Side-chain choices in a minibinder against a putative restriction endonuclease domain

How does a small protein grip an exposed strand edge surrounded by aromatic, nonpolar and charged side chains? It has to pair with the backbone and cover greasy surface without stranding polar groups away from water. That is the problem posed by this site on a putative restriction endonuclease domain-containing protein from Cytophagales. All structures and binding outcomes here are computed, not measured.

Target sequence: MGQAKPKQTHYSYPEYLDLEQTDGTRYEYYHGEVFAMSGGTINHNRIANNTHHLIDNLISDDCDVFTGDIKVEILANTHYVYPDVVYTCAPKDLEDGQDHKITSPSLVVEVLSKSTRQYDKDQKQNTYMRIPSLRYYILIDQYKYFVEVYERQEGFWKYTTYQQPEDTITLVQLNLHLTVKDIYRKVKF

Starting binder, 67 residues: MKRTPVVEKDEDGNIYVTLVDEDGKELFPKMVIDADEDEFGKMASRQFSEEEAKEALEKLREVLKQR

Structure prediction before any mutation:
């Protein structure tokens, strides 16, 4: 979850790139506003790593999954984010190992904090769902067993929740399955 | 800006929810929600403000009475 930069209220896209290079801090970017990424809790890290590991064990060699250091371009020069886990099978996302961004994710996972605010809901969730390639958007609570799954359909999204450790989350469009218990492995509430 | 929940039932009985702005523009992609009031309430409390979630739940109850 990012925060606004205090003294400069607007950054052009080149200024944003320069800020990241110079500052050594990752920033999300939205229409000229920058939001610094902050560190997560131990449980946030455990959940993100567990989810990455589970997906990585299931995918074909034509696909790849990354944790929160890889930028996702939602709209060129306009909107950039750092989701906790990103999955893509798009060849253009994987052809250049020196690239810093992904443009065609099939799955994005966010681990929620208590400070998920109205502004972040309005900007991030709405924007992710408009990425044409995205089939799934998953929100994982770090304070209890609670996973929300948004699945793209024809003209709408299907919303499902999973709350029991024994629950299996089947991502049919990606041929992936995850159990809630495995997502929360080693998590201490 | 004021955001207003819209909850509707289609011809097939599916219940859809979205948010619109003052001009009626959708701010939130339509979602199909199971008619289960508890599951809807959990989603609304997470995604909407307290006032928006209350309004959305009231509208869901109205749609359910149309059976």
């Amino acid at each position: 979850m990012g925060q606004a930069k205090p003294k400069q209220t607007h950054y052009s896209y080149p200024e944003y790139l320069d800020l990241e290079q110079t500052d050594g801090t990752r920033y999300e970017y939205y229409h000229g506003e920058v939001f610094a990424m902050s560190g997560g809790t131990i449980n946030h890290n455990r959940i993100a790593n567990n989810t990455h590991h589970l997906i990585d064990n299931l995918i074909s060699d034509d696909c790849d999954v990354f944790t929160g250091d890889i930028k996702v371009e939602i709209l060129a020069n306009t909107h950039y984010v750092y989701p906790d886990v990103v999955y893509t099978c798009a060849p253009k996302d994987l052809e250049d190992g020196q690239d810093h961004k992904i443009t065609s994710p099939s799955l994005v996972v966010e681990v929620l904090s208590k400070s998920t605010r109205q502004y972040d809901k309005d900007q991030k969730q709405n924007t992710y769902m408009r990425i044409p390639s995205l089939r799934y958007y998953i929100l994982i609570d770090q304070y209890k067993y609670f996973v929300e799954v948004y699945e793209r359909q024809e003209g709408f999204w299907k919303y499902t929740t999973y709350q029991q450790p024994e629950d299996t989350i089947t991502l049919v469009q990606l041929n992936l399955h995850l159990t809630v218990k495995d997502i929360y492995r080693k998590v201490k509430f | 800006m004021k955001r207003t929940p819209v909850v509707e039932k289609d011809e097939d009985g599916n219940i859809y929810v979205t948010l619109v702005d003052e001009d009626g523009k959708e701010l939130f992609p339509k979602m199909v929600i199971d008619a289960d009031e508890d599951e809807f309430g959990k989603m609304a409390s997470r995604q909407f403000s307290e006032e928006e979630a209350k309004e959305a739940l009231e509208k869901l109850r109205e749609v359910l009475k149309q059976r």

Each design modifies the current lead, initially the starting binder, and is compared with it. Substitutions are always in the binder, and every residue numbered above 100 belongs to the target.

Could Tyr16Glu, Arg46Gln and Phe48Asn together boost affinity for the target?

Prediction: No, they likely reduce binding. In the lead, Tyr16 rests on target Phe156, while Arg46 touches Leu112 and forms a salt bridge with Glu148. Phe48 has no consistent partner. The variant cannot be placed reliably, so blaming the lost ring or charge pair is only an inference.

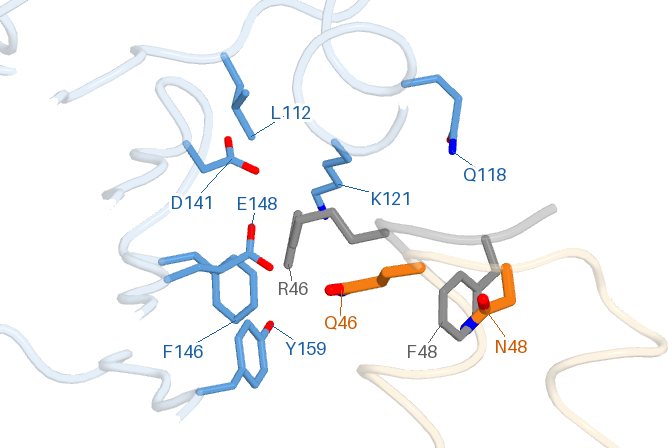
Arg46Gln and Phe48Asn, with old side chains gray, new ones orange and target residues, including Leu112 and Glu148, blue. Only one of the repeated predictions is pictured each time, with dashes for its possible hydrogen bonds; the description keeps to bonds found in a majority of the models.

Would the Met43Val and Arg46Trp variant bind more weakly than the current lead, or more strongly?

Prediction: More weakly, most likely. Both positions lie in the binder's first helix, where Met43 meets target Tyr159. The shorter valine may not reach that ring, but no dependable pose emerges, and the two effects cannot be separated.

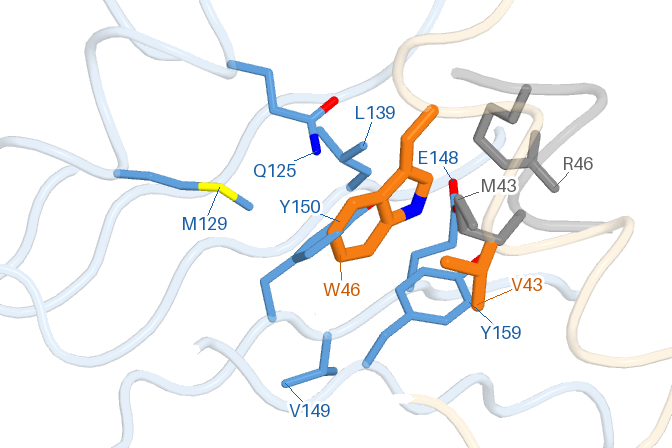
Met43Val and Arg46Trp with target Glu148, Tyr150 and Tyr159.

Does Pro29Thr cost anything in binding?

Prediction: Yes, some binding is lost. Pro29 sits in a binder loop against target Met129 and Trp157. Threonine's placement is uncertain, but proline's ring plausibly supplies both nonpolar contact and a rigid approach to the neighbouring strand.

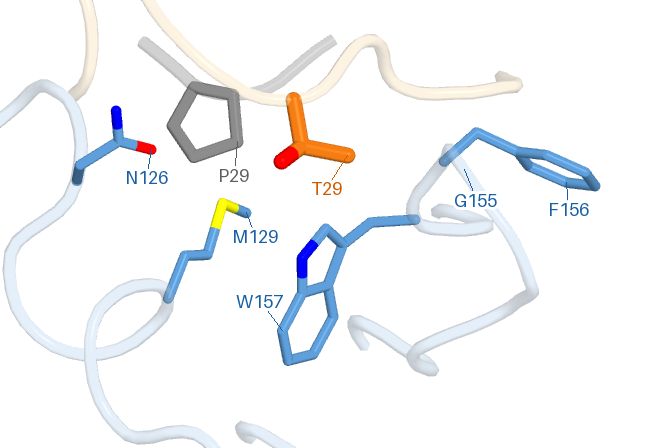
Pro29Thr with target Met129, Phe156 and Trp157.

Imagine a binder that differs from the current lead only by Arg46Lys and Phe48Arg. How would its affinity compare?

Prediction: Lower than the lead's. Lysine keeps the charge that pairs with target Glu148, but lacks arginine's broad hydrogen-bonding group. Replacing the loop residue Phe48 might instead disturb the binder itself. With no trustworthy pose, both explanations remain open.

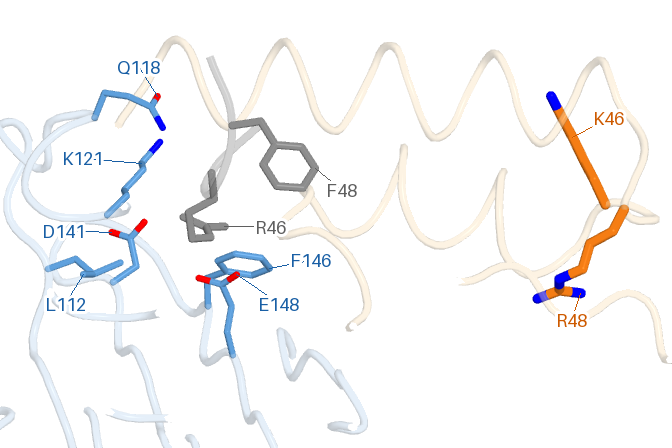
Arg46Lys and Phe48Arg with target Leu112, Phe146 and Glu148.

Does the Arg3Gln variant hold the target more tightly?

Prediction: Seemingly not; its grip stays similar. Neither residue at this loop position makes steady contact with the target here. Elsewhere, binder Glu39 gains a hydrogen bond to Gln163 and Phe28 leaves Gln125. The lead is unchanged.

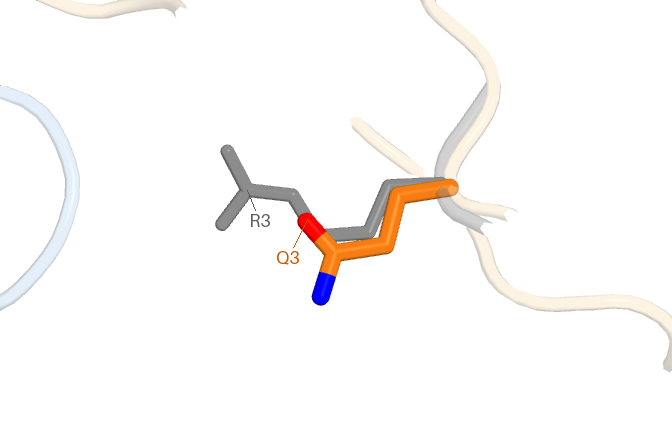
Arg3Gln, with no target residue near enough to draw.

Do Pro29Thr, Lys42Ser and Arg46Lys together tend to improve or spoil binding?

Prediction: They tend to spoil it. Pro29Thr is already unfavourable alone, and this design also removes the long Lys42 chain that lies against target Phe146 and alters Glu148's partner. The bound arrangement is too uncertain to show what those helix substitutions contribute.

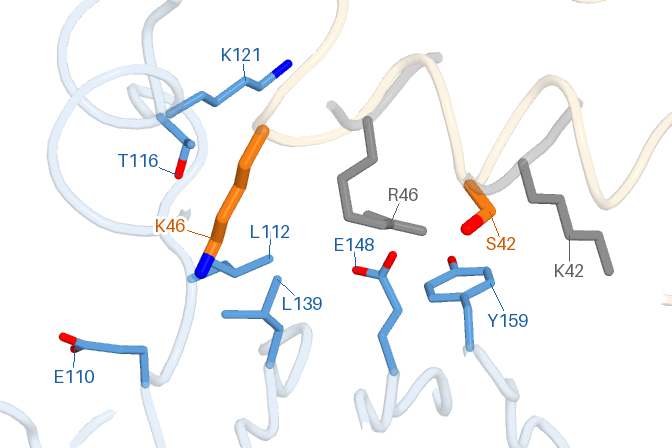
Lys42Ser and Arg46Lys with target Leu112, Glu148 and Tyr159.

Could Ile33Trp strengthen binding?

Prediction: No, it likely weakens it. Ile33, on the binder's third strand, leans on target Tyr159. Tryptophan may be too bulky for that space, although there is no reliable model of where it goes.

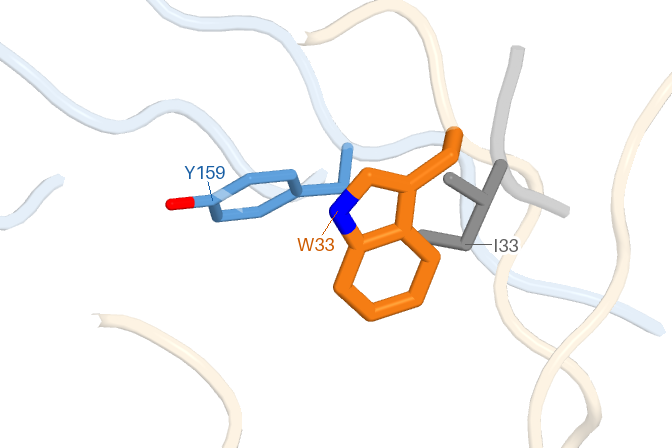
Ile33Trp with target Tyr159.

Would the Met31Ile variant be a weaker or stronger binder than the current lead?

Prediction: Stronger, most likely. Isoleucine keeps methionine's contacts with target Met129 and Tyr150, while binder Phe28 loses its contact with Gln125. That does not explain the gain, though a branched, less flexible side chain may steady the third strand. This design becomes the lead.

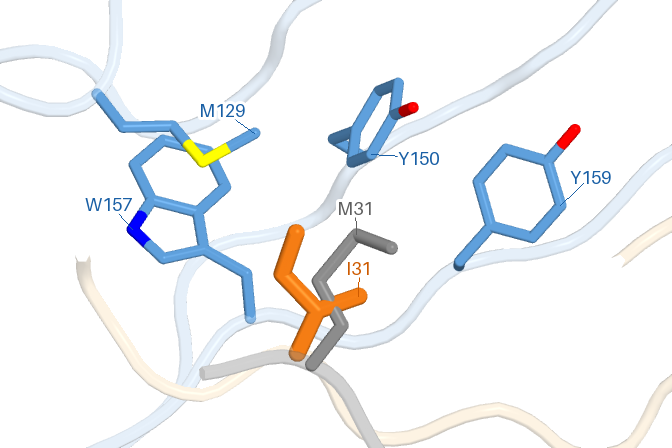
Met31Ile with target Met129, Tyr150 and Trp157.

Do Val32Met and Met43Phe cost any binding?

Prediction: No, the pair gains binding. Met32 preserves the backbone hydrogen bonds to target Trp157 and Tyr159 and the contact with Phe156, and its longer chain also reaches Lys158. Phe43 meets Tyr150 and Tyr159, as methionine does in the lead, but its ring may fit them better. Binder Tyr16 also settles against Phe156. Both substitutions carry forward, their separate shares unknown.

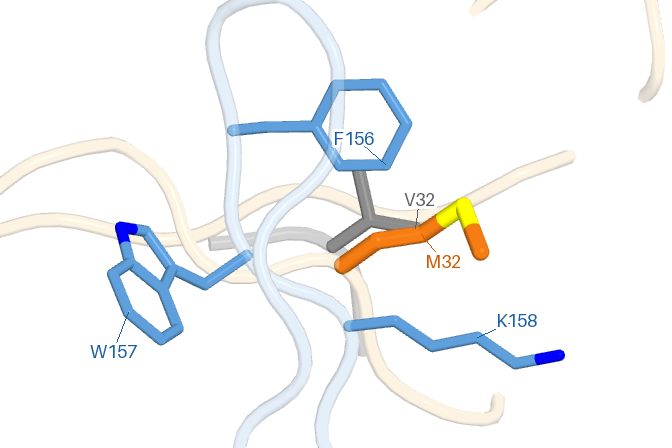
Val32Met with target Phe156, Trp157 and Lys158.

Suppose the current lead changes only by Lys30Ala and Glu39Leu. How would its affinity compare?

Prediction: Roughly unchanged. Alanine keeps position 30's backbone hydrogen bond to target Trp157, which needs no side chain. Leu39 exchanges a hydrogen bond to Thr161 for nonpolar contact with Tyr159 and Thr161. Neither substitution is kept.

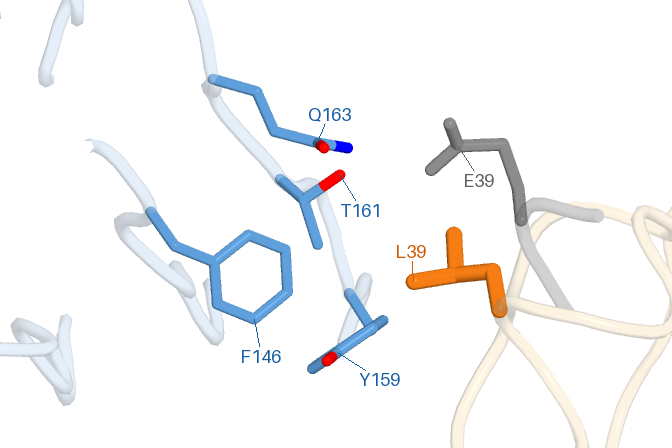
Glu39Leu with target Tyr159, Thr161 and Gln163.

Does a variant with Ile31Asp, Phe43Leu and Ser49Gln hold on more tightly?

Prediction: Seemingly not; its grip loosens greatly. Ile31 nestles among target Met129, Tyr150 and Tyr159, where burying aspartate's charge should be costly. Leu43 also gives up a ring beside those tyrosines, whereas Ser49 only grazes Gln118. Aspartate is the chemical suspect, but it is not tested alone and no credible pose results.

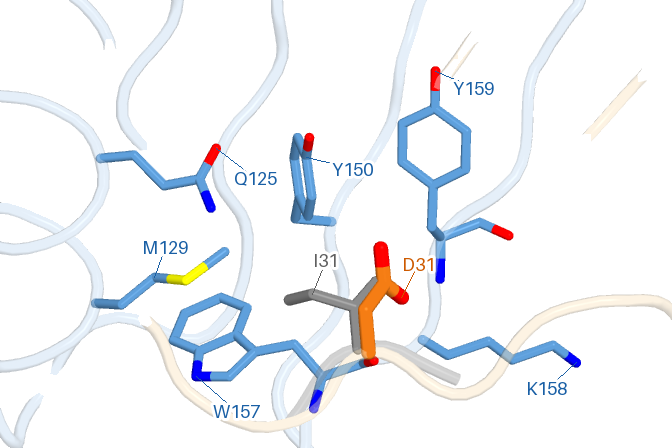
Ile31Asp with target Met129, Tyr150 and Tyr159.

Does Pro29His tend to improve binding or spoil it?

Prediction: It tends to spoil it badly. The binder shifts, and histidine lies against target Lys158 and Thr160, hydrogen bonding to the latter, in place of proline's contacts with Met129 and Trp157. Binder Gln47 loses its hydrogen bond to Tyr150. Together with the threonine result, this suggests that proline helps position the interface.

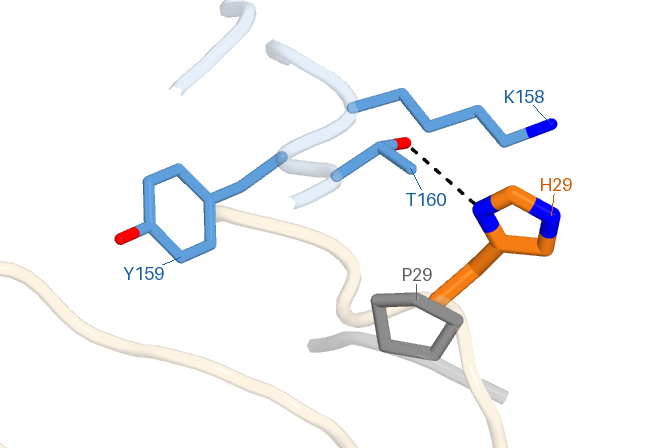
Pro29His with target Lys158, Tyr159 and Thr160.

Could Arg46Trp with Gln47Thr boost affinity?

Prediction: No, binding likely stays level. Trp46 gives up salt bridges to target Asp141 and Glu148, but removes a positive charge near Lys144 and lies against Lys121 and Phe146. Thr47 only brushes the target, losing the hydrogen bond to Tyr150, and binder Glu39 loses its bond to Thr161. Gains and losses may cancel, and the lead stands.

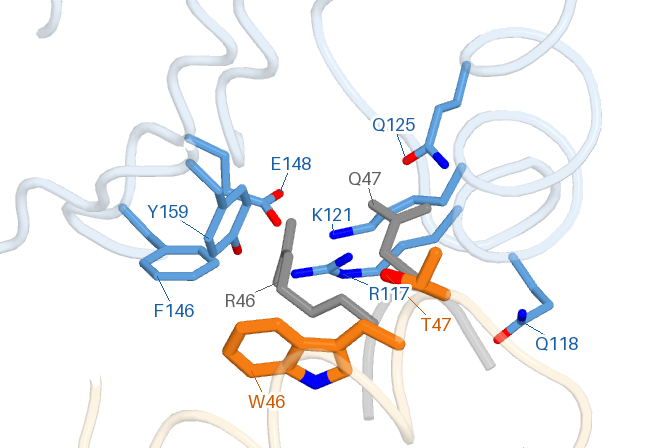
Arg46Trp and Gln47Thr with target Lys121, Phe146 and Glu148.

Would a design with Arg3Met, Glu26Gln and Arg46Asn bind more weakly or more strongly?

Prediction: More weakly, most likely. In this lead, Arg3 pairs with target Asp122, a link that methionine cannot make. Asn46 replaces arginine's salt bridges and packing with a backbone hydrogen bond to Lys121. Position 26 has no steady contact either way, so the lost arginines are the likelier cause.

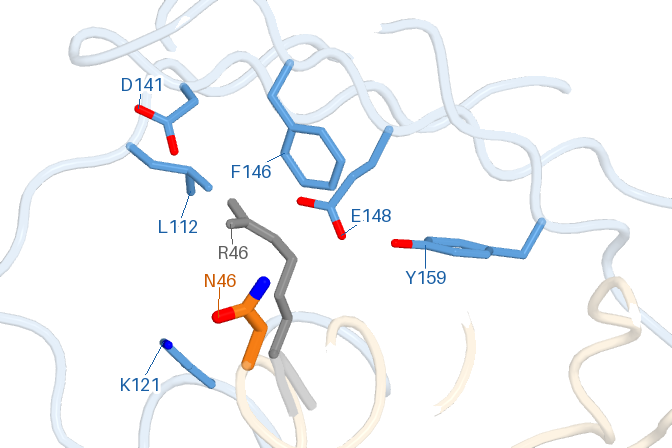
Arg46Asn with target Lys121, Asp141 and Glu148.

Is there a binding cost to Glu39Val?

Prediction: No, there is a gain. This helix position trades its hydrogen bond to target Thr161 for contact with Tyr159, and binder Arg46 picks up Leu112. Since leucine, tried alongside Lys30Ala, brings no gain, valine's compact shape may matter as well as its nonpolar character. Val39 joins the lead.

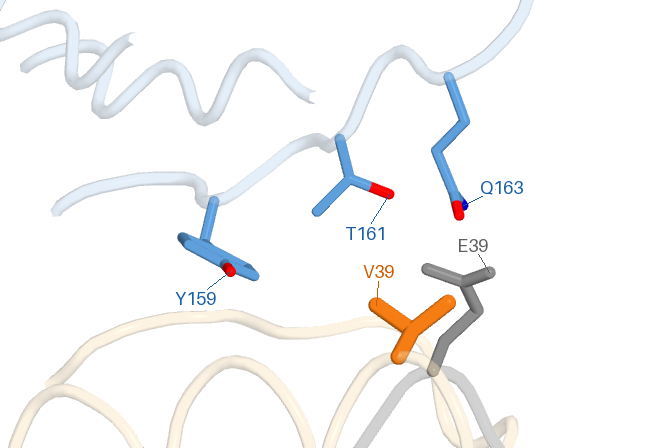
Glu39Val with target Tyr159, Thr161 and Gln163.

Picture the current lead with Arg3Lys as its only change. How would its affinity compare?

Prediction: It would be comparable. Arginine's salt bridge to target Asp122 dwindles to a glancing contact with lysine, suggesting that this pairing contributes little. Arg3 stays.

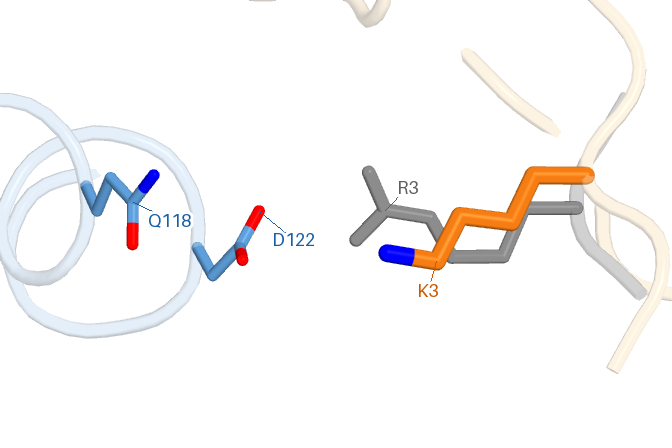
Arg3Lys with target Gln118 and Asp122.

Do Lys30Trp, Ile31Phe and Ile33Val give a tighter hold on the target?

Prediction: Seemingly yes. Trp30 keeps the backbone bond to target Trp157 and adds contact with Phe156. Phe31 retains Met129 and Tyr150 while exchanging Tyr159 for Trp157, and the smaller Val33 still meets Tyr159. Added aromatic packing may outweigh the loss of binder Lys42's hydrogen bond to Gln163 and Arg46's contact with Leu112. All three carry forward, with no way to credit just one.

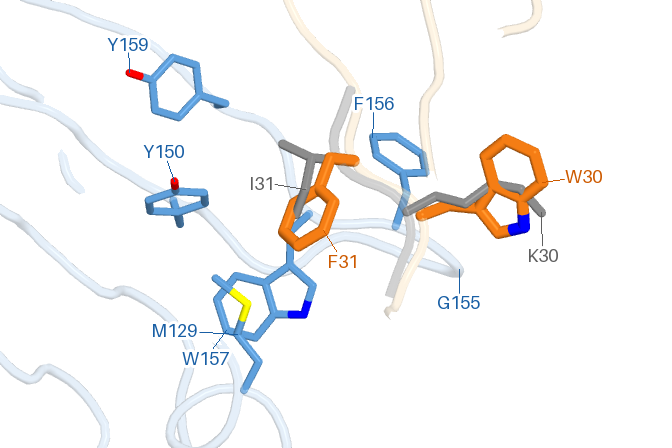
Lys30Trp and Ile31Phe with target Met129, Tyr150, Phe156 and Trp157.

Do Phe31Val, Val39Asp and Arg46Trp tend to help or harm binding?

Prediction: They tend to harm it severely. Val31 no longer reaches target Met129, and the charged Asp39 only skims Tyr159. Trp46 forfeits the Glu148 salt bridge, though it touches Leu112, Lys121 and Leu139 and hydrogen bonds to Gln125. Because Trp46 is tolerated alongside Gln47Thr, the thinner packing at positions 31 and 39 may matter more. The lead is retained.

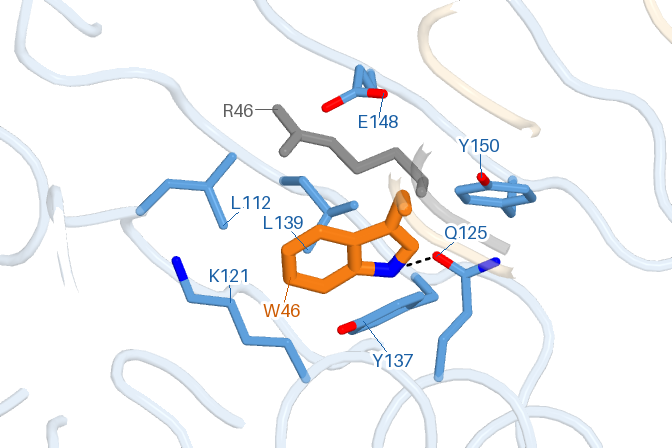
Arg46Trp with target Leu112, Lys121, Gln125 and Leu139.

The best design overall carries Lys30Trp, Met31Phe, Val32Met, Ile33Val, Glu39Val and Met43Phe. It is predicted to bind far better than the start, and its interface is modelled with confidence.

Final sequence: MKRTPVVEKDEDGNIYVTLVDEDGKELFPWFMVDADEDVFGKFASRQFSEEEAKEALEKLREVLKQR

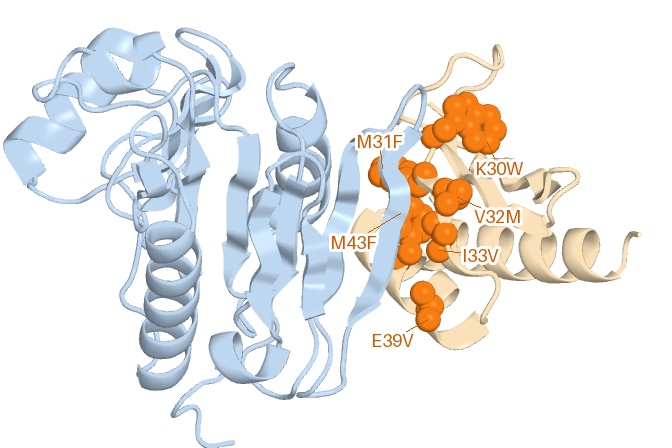
The final complex, with the target pale blue, the binder pale orange and side chains that differ from the start as orange spheres.

What does this target want from a binder?

The predictions favor backbone pairing from binder positions 30 and 32 to the target strand bearing Trp157 and Tyr159, surrounded by well-fitted nonpolar side chains. Proline is preferred at 29. Position 31 suits a substantial hydrophobic residue, isoleucine or phenylalanine, against Met129 and Tyr150. In the best combination, Tyr16, Trp30 and Met32 gather around target Phe156, while compact valines at 33 and 39 join Phe43 on Tyr159. Among the polar contacts, Arg46 pairs with Glu148 and Gln47 bonds to Tyr150, although tryptophan and threonine together can stand in for them.

The predictions argue against replacing Pro29 or putting tryptophan at 33. Less directly, since the evidence comes from combined substitutions, they also discourage aspartate at 31 or 39 and glutamine, asparagine or lysine at 46.